Side-chain recognition between a minibinder and a deazaflavin-dependent oxidoreductase

The target is a deazaflavin-dependent oxidoreductase of the nitroreductase family. The sequence used, which may be one domain of the protein, is: MNDWNDRIIKEFRDNGGQVGGQFAGAPLLLLHTVGAKSGQPRLNPMMYQKVDNGYAVFASKAGAPSHPDWYHNLRTHPRVKAEIGTDTIDLVARVAAGDERERIWTAQKTAYPGFAEYEAKTTREIPVVVLEAAP

The starting minibinder has 90 residues: NSPKISEEEFAKFLREARKSEEGQRRFVKMLREKLGLDVTFKELISLFAVIKMMGDDEFELMVKRLAKYVKEGDKEKLLEDMNDAIEYIQ

Predicted complex (target, then binder):
């Protein structure tokens, strides 16, 4: 059972979407996905970047050589939910490409240099996922 | 089987891995030589990123849990818990 994020999720929900410490002031959301294989609900806290058409999230997995499970989940089941602040928002996930990806990714690395460190540790291209309002 | 490294010694290696890349390389060497684990530095890159990012309280919890698995000789739980930790928030 993976419980490493349990304290973060509780703090997020108890404090209107804010988490202190090393995440003080960071834009955070809780991503709800459906397990690609299991069909079970999954929940992952992560940083986001507000973009013109929604919210961008980053499948960095701390520079691991494989994509995080939540990325595979939303590739299989792109209708997701995100908790942002105290709101739960229905969204549809898509993978950003080309100039859009590069602008978002560059901005993220500038704002949070740790993402550049993740990129440097892996050969996989870290997916940038845009979560948009459902039509 | 009896552990080839004490809880305290394991904890010291893990704390050093949080501080520097040299500490990380020593931690990988310790896992291979003292615990017989077939791991590489590349396979642990994510763990090292996570322990650097963790708050002190969470990190010390990790140290205690992993050291306990070392004391118990439970290599499977050690590897599983390290792998689970890489899904910590980023």
């Amino acid at each position: 059972m993976n419980d490493w994020n349990d304290r973060i999720i509780k703090e997020f929900r108890d404090n209107g979407g804010q988490v202190g410490g090393q995440f003080a002031g960071a834009p955070l959301l809780l991503l709800h996905t459906v397990g690609a294989k299991s069909g079970q609900p999954r929940l992952n806290p992560m940083m986001y970047q507000k973009v013109d058409n929604g919210y961008a999230v980053f499948a960095s997995k701390a520079g691991a050589p494989s994509h995080p499970d939540w990325y595979h989940n939303l590739r299989t089941h792109p209708r997701v939910k995100a908790e942002i602040g105290t709101d739960t928002i229905d969204l549809v996930a898509r993978v950003a490409a080309g100039d859009e990806r590069e602008r978002i990714w560059t901005a993220q690395k500038t704002a949070y240099p740790g993402f550049a460190e993740y990129e440097a540790k892996t050969t996989r291209e870290i997916p940038v996922v845009v979560l948009e309002a459902a039509p | 089987n009896s552990p080839k490294i004490s809880e305290e010694e394991f904890a010291k290696f893990l704390r050093e891995a949080r501080k520097s890349e040299e500490g990380q390389r020593r931690f990988v060497k310790m896992l291979r030589e003292k615990l017989g684990l077939d791991v590489t530095f590349k396979e642990l890159i994510s763990l090292f990123a996570v322990i650097k990012m963790m708050g002190d309280d969470e990190f010390e919890l990790m140290v205690k849990r992993l050291a306990k698995y070392v004391k118990e000789g439970d290599k499977e739980k050690l590897l599983e818990d390290m792998n689970d930790a890489i899904e910590y928030i980023q």

The site includes the target's N-terminal helix, bearing Asp3, Trp4, Arg7 and Ile8, and a nonpolar patch formed with Phe23, Leu28 and Pro45. It extends past Met47 to the loop from Ser60 to Pro65 and the helical residues Asp69, Tyr118 and Lys121. All structures and effects on binding described here are a computational model's estimates, not measurements. Each design is made from the best one so far, called the template, and compared with it.

For the S46N and I86V design, predicted affinity falls far below that of the starting template. In the template, binder Ser46 hydrogen-bonds to the target backbone at Lys61, Ala62 and Ala64, while binder Ile86 rests against Lys61. The variant cannot be placed reliably on the target. Asparagine may be too large so close to the loop, although its effect cannot be separated from that of the shorter valine.

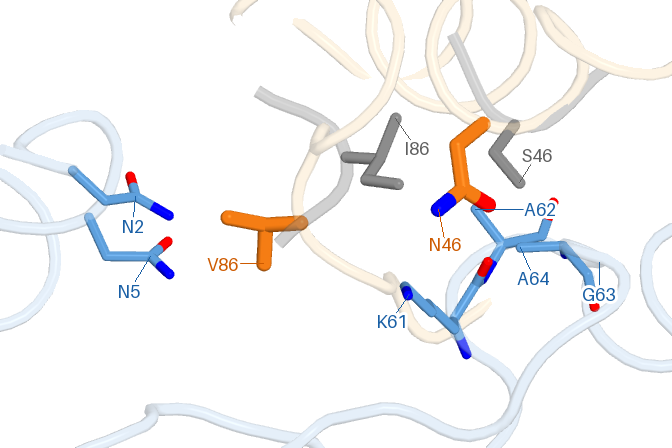
S46N and I86V laid onto the template's pose near target Lys61, Ala62 and Ala64, with old side chains gray, new ones orange and target residues blue. Only one of the repeated predictions is pictured each time, with dashes for its possible hydrogen bonds; the text follows the consensus of the predictions, so the two can differ.

After A49G and Y88Q, the binder is expected to show a large loss in affinity. Binder Ala49 only grazes the target, whereas Tyr88 lies against target Trp4, Ile8 and Phe23. No dependable complex emerges. Glutamine is plausibly a poor replacement for a ring among these nonpolar groups, and glycine may also loosen the binder's third helix.

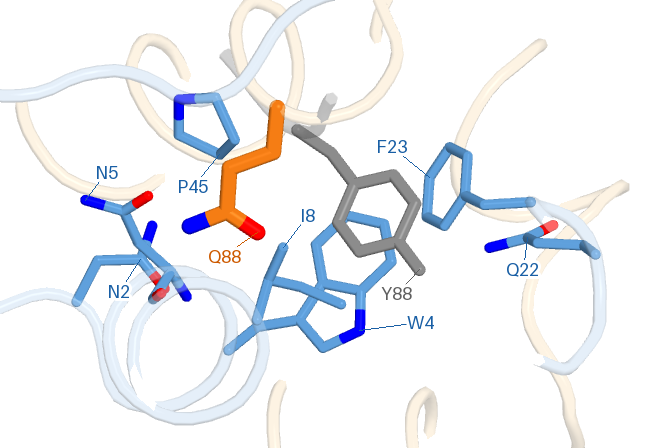
Y88Q with target Trp4, Ile8 and Phe23.

In the D81E and E87R design, the modelled interaction is greatly weakened. Binder Asp81 originally touches and hydrogen-bonds to target Trp4, and binder Glu87 sits near the like charge of target Asp69. Arginine might seem a better partner for that aspartate, but the variant's binding geometry is uncertain, and the old contacts do not establish which substitution does the harm.

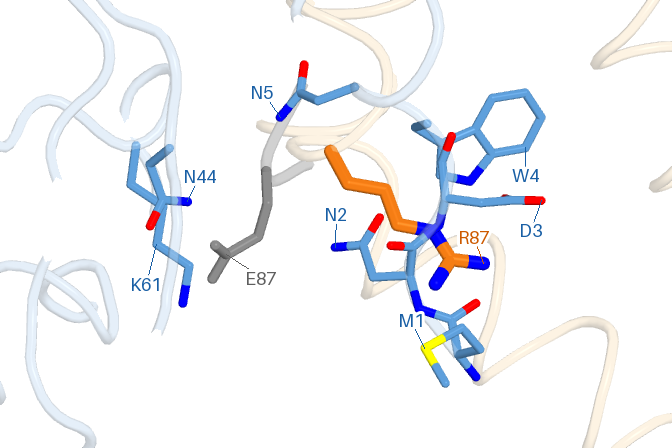
E87R laid onto the template's pose, with target Asn5, Asn44 and Lys61.

For the E58D and I89L design, predicted affinity rises. Binder Glu58 only brushes target Trp4 and Arg7, but the shorter Asp58 forms a salt bridge with Arg7. Binder Leu89 keeps the isoleucine's contacts with target Ile8, Phe23 and Pro45 and exchanges Leu28 for Met46. The new ion pair is a plausible source of the gain, though it is not tested alone. Both substitutions enter the template.

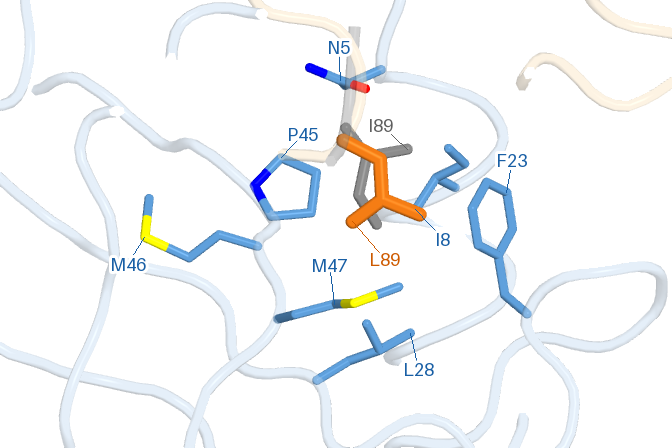
I89L with target Ile8, Phe23, Leu28, Pro45 and Met46.

After Y69W and Y88F, the binder shows a large computed loss in affinity. Binder Tyr69 has no lasting contact with the target, while Tyr88 meets target Trp4, Ile8 and Phe23. Phenylalanine retains the ring, yet the design has no well-defined placement. The hydroxyl may matter, or the bulky tryptophan may disturb the binder's own fold.

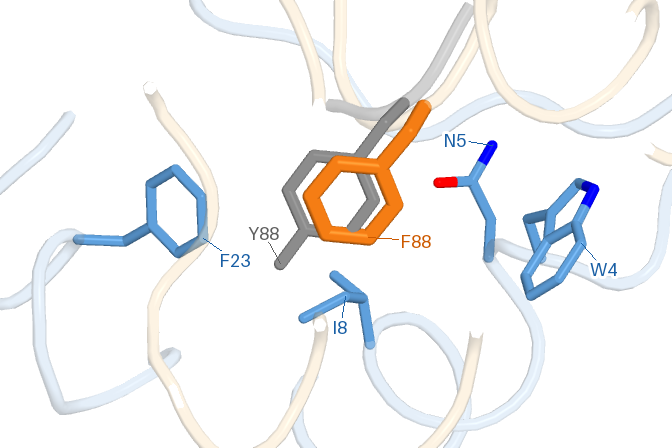
Y88F with target Trp4, Asn5, Ile8 and Phe23.

In the S46G and A85V design, the predicted interaction is much weaker. In the template, binder Ser46 hydrogen-bonds to the backbone of target Ala62 and Ala64, and binder Ala85 sits against target Trp4. Glycine gives up the hydroxyl, while valine adds a branched group that may crowd the indole and suits a helix less well. Without a reliable complex, this design alone cannot distinguish the effects.

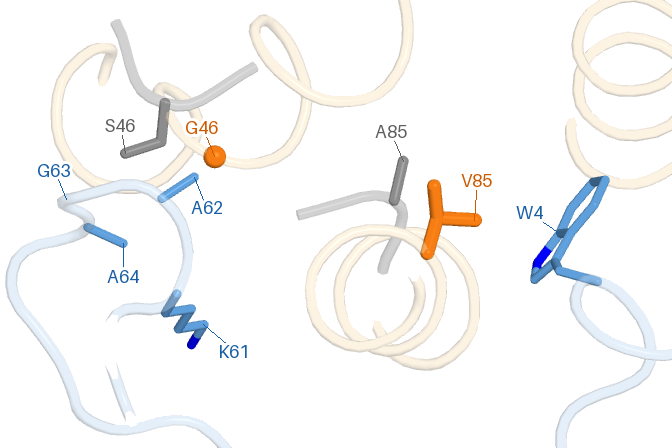
S46G and A85V with target Trp4, Ala62 and Ala64.

For the D81L and D84I design, computed affinity drops steeply. Binder Asp81 hydrogen-bonds to target Trp4 in the template, and Asp84 lightly touches the target's N-terminus. The new contacts are unresolved. Replacing both carboxylates with hydrocarbon may alter how the binder's fifth helix sits, quite apart from any lost hydrogen bond.

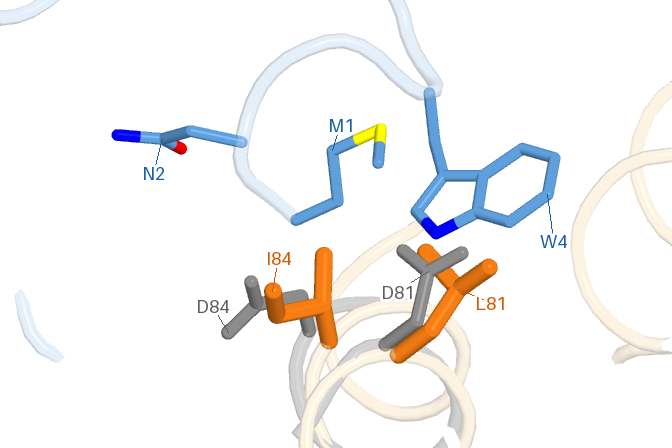
D81L and D84I laid onto the template's pose, with target Met1, Asn2 and Trp4.

After M54Q, E87R and Q90F, a large loss in affinity is predicted. Binder Met54 makes only marginal contact in this template, but Glu87 hydrogen-bonds to target Asn5 and Asp69, and the binder's terminal Gln90 bonds to the backbone of target Met47 and Lys61. Phenylalanine cannot reproduce an amide's hydrogen bonds, which may contribute, although the variant yields no trustworthy arrangement in which to judge the three changes.

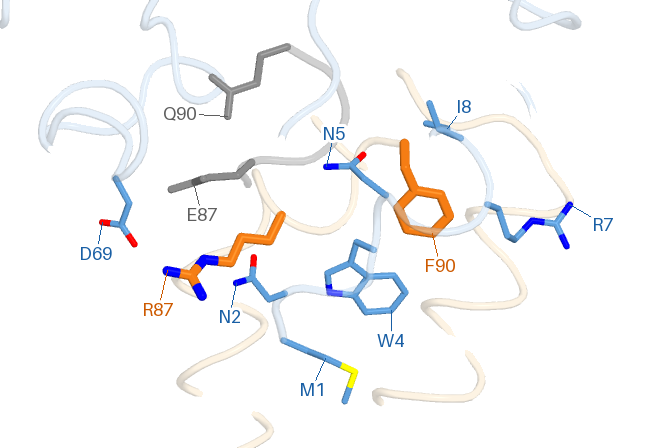
Q90F and E87R laid onto the template's pose, with target Trp4, Asn5 and Asp69.

In the D57E and R65Q design, the modelled interaction is strengthened. The longer binder Glu57 lies against target Arg7, which aspartate scarcely reaches. Binder Gln65 gives up the arginine's salt bridge to target Asp3, bonds to that residue's backbone instead, and touches Asn2 as well as Trp4. Elsewhere, binder Asp58 and Leu61 gain packing against the same target helix, while binder Asp81 loses its contacts with Trp4. The benefit may therefore reflect a broader adjustment of fit. Both substitutions are carried forward.

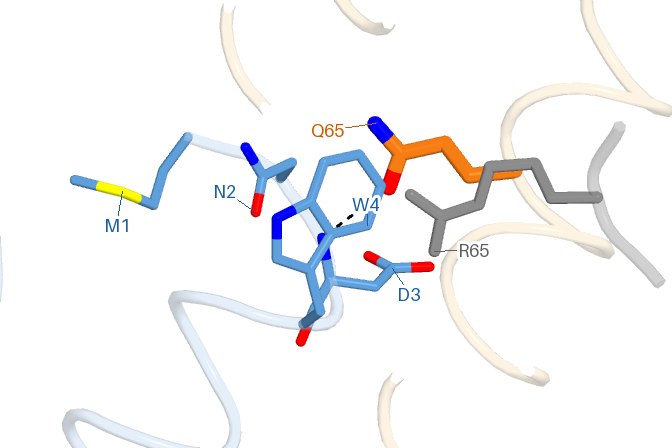
R65Q with target Asn2, Asp3 and Trp4.

For the I45G and L89V design, predicted affinity stays about level. Glycine loses most of binder Ile45's contact with target Lys121. Binder Val89 still meets target Ile8, Phe23 and Pro45 but no longer reaches Leu28 or Met46, and binder Tyr88 gains a hydrogen bond to target Gln22. The lost packing appears either dispensable or compensated. The template is unchanged.

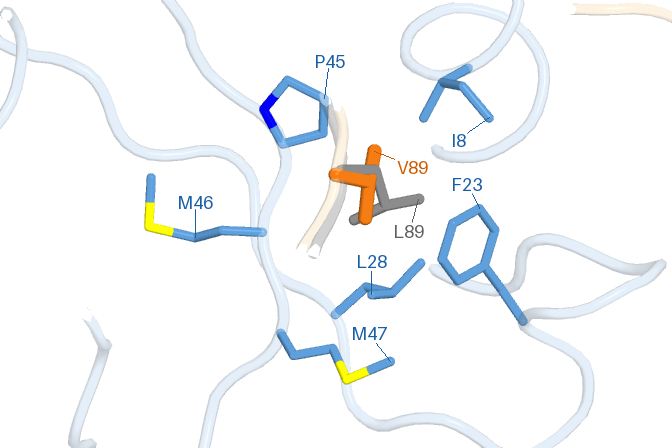
L89V with target Ile8, Phe23, Leu28, Pro45 and Met46.

After L61Y and Y88D, the binder is expected to lose much of its affinity. Binder Leu61 lies against target Asp3, Trp4 and Arg7, and binder Tyr88 against Trp4 and Phe23. The variant finds no convincing position. Tyrosine may be too bulky for the leucine's place, and aspartate would put a charge against aromatic surfaces.

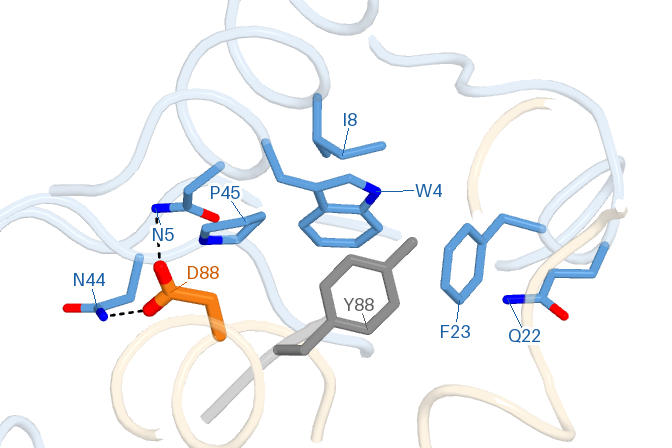
Y88D with target Trp4, Ile8, Gln22 and Phe23.

In the E57D and A85L design, the computed interaction is severely weakened, leaving the bound geometry uncertain. Binder position 57, beside target Arg7, merely returns to the aspartate of earlier templates. Suspicion thus falls on binder Leu85, which, like valine before it, may not fit where alanine meets target Trp4.

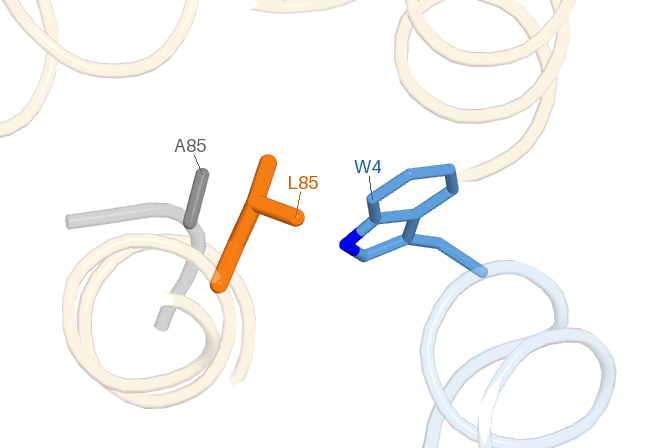
A85L with target Trp4.

For the M54H, D58L and A85V design, predicted affinity falls sharply. All three original binder residues touch target Trp4, and Asp58 also contacts Ile8 and pairs with Arg7. No reliable complex is obtained. Loss of the salt bridge, crowding at position 85 and a more polar residue at 54 could each contribute.

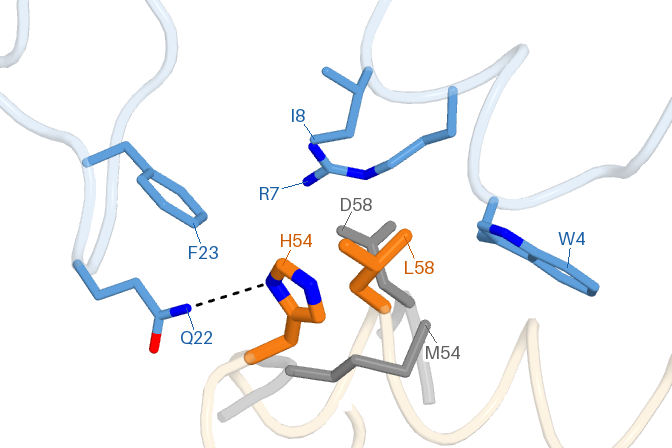
D58L and M54H with target Trp4, Arg7, Ile8 and Gln22.

After D58L and N83Y, the binder shows a large predicted loss in affinity. Leucine removes the charge that pairs with target Arg7, and tyrosine replaces a binder asparagine that hydrogen-bonds to target Lys61. The new contacts cannot be assigned. This second result with Leu58 suggests that the carboxylate matters, though neither design isolates it.

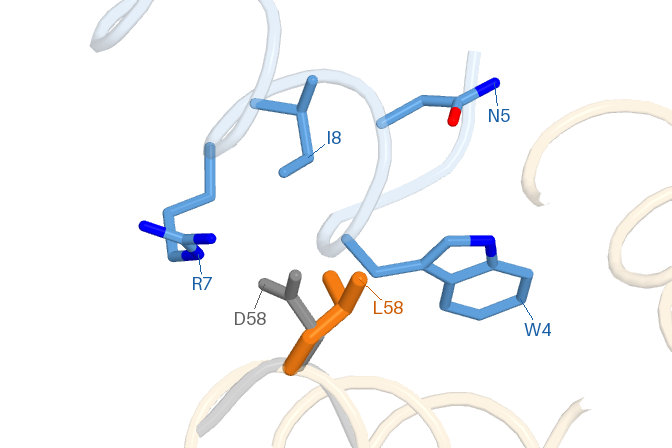
D58L laid onto the template's pose, with target Trp4, Arg7 and Ile8.

In the S46T, D84N and Q90I design, the modelled interaction is greatly weakened, and no clear binding mode remains. Binder Gln90 normally hydrogen-bonds to target Met47, Ser60, Lys61 and Ala62, a network that isoleucine could keep only in part. Binder Thr46 may also crowd the target loop. Any benefit from neutralizing binder Asp84 near target Asp69 is apparently outweighed.

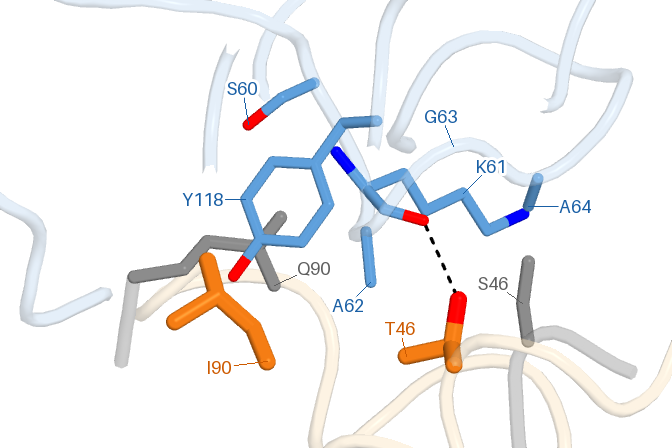
Q90I and S46T with target Ser60, Lys61, Ala62, Ala64 and Tyr118.

For the S46G, I86M and L89I design, predicted affinity rises. Binder Gly46 gives up the serine's hydrogen bonds and only skims the target loop. Binder Met86 keeps contact with target Lys61, and the restored Ile89 covers target Ile8, Phe23, Leu28 and Pro45, leaving Met46. Binder Glu87 loses its contact with Lys61, hydrogen-bonds to target Asn44 and settles against Asp69. No single substitution can take the credit, but the tolerance of glycine points to valine as the likelier liability in the earlier S46G and A85V design. All three substitutions enter the template.

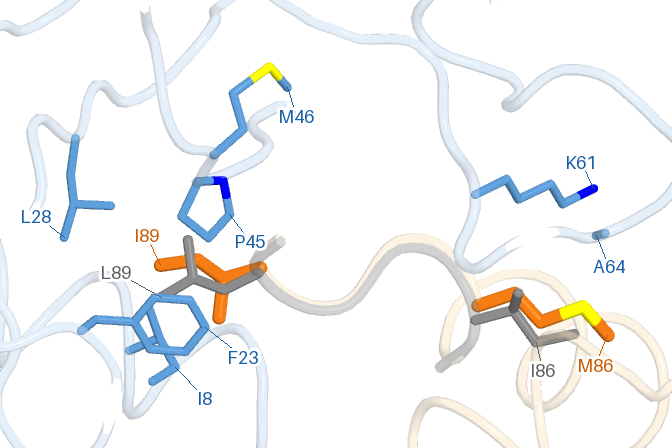
L89I and I86M with target Ile8, Phe23, Leu28, Pro45 and Lys61.

After E57L, E80F and I89R, a large loss in affinity is computed. Binder Leu57 still rests on target Arg7, and binder Phe80, at a position previously without steady contact, just reaches target Arg42 and Asp69. Binder Arg89 retains target Phe23 but loses Ile8, Leu28 and Pro45, while binder Asp58 loses packing against Arg7. A charge in the nonpolar patch is the most plausible cause, though not an isolated one.

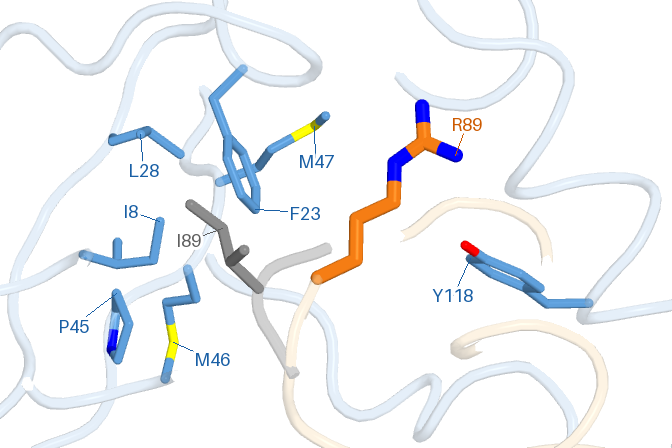
I89R with target Ile8, Phe23, Leu28 and Pro45.

In the I45D and M54T design, the predicted interaction is much weaker. Binder Asp45 only grazes target Lys121 and forms no salt bridge. Binder Thr54 loses the methionine's contact with target Trp4, and binder Glu87 loses its bond to target Asn44. Since glycine is tolerated at 45 in an earlier design, lost packing there seems a less likely explanation than the added charge or the change at 54.

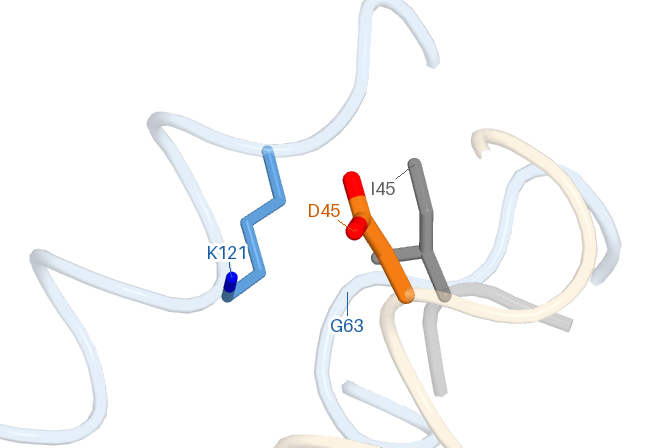
I45D with target Gly63 and Lys121.

The best design of the series carries S46G, D57E, E58D, R65Q and I86M, with position 89 back at isoleucine. Its interface is modelled with confidence, and it is predicted to bind far better than the start. Its sequence is: NSPKISEEEFAKFLREARKSEEGQRRFVKMLREKLGLDVTFKELIGLFAVIKMMGDEDFELMVKQLAKYVKEGDKEKLLEDMNDAMEYIQ

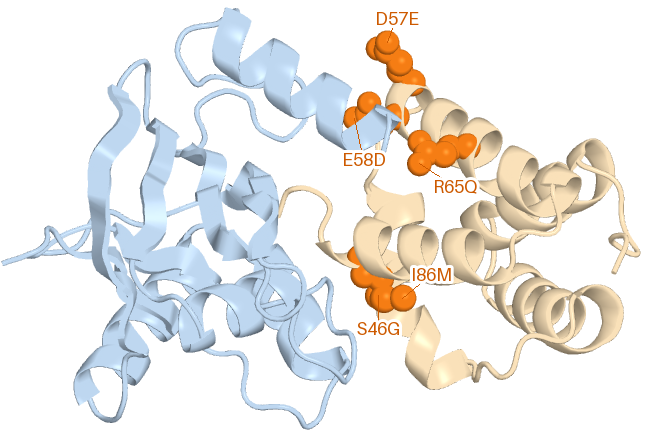
The final complex, with the target pale blue, the binder pale orange and side chains that differ from the start as orange spheres.

The predictions favor a binder that surrounds target Trp4 with closely fitted, largely nonpolar side chains: Met54, Leu61, Met62, a small Ala85 and the aromatic Tyr88. Along the same target helix, they favor binder Asp58 and Glu57 at Arg7, and a neutral Gln65 at the backbone of Asp3. The patch around target Phe23 calls for an aliphatic residue at binder position 89, where isoleucine, leucine and valine are all accommodated. The target loop beginning at Ser60 is best met by a hydrogen-bonding Gln90, glycine or serine at 46, and methionine or isoleucine at 86. Binder Glu87 is retained despite the nearby charge of target Asp69.

The predictions disfavor designs with larger residues at binder positions 46 or 85, a charge at 89, a nonpolar residue at 58 or 90, arginine at 87, or replacements for Met54 or Tyr88. Designs altering Asp81 also fare poorly, for reasons the final contacts do not explain. Because every substitution is tested alongside others, these preferences remain inferences, firmest where several designs agree.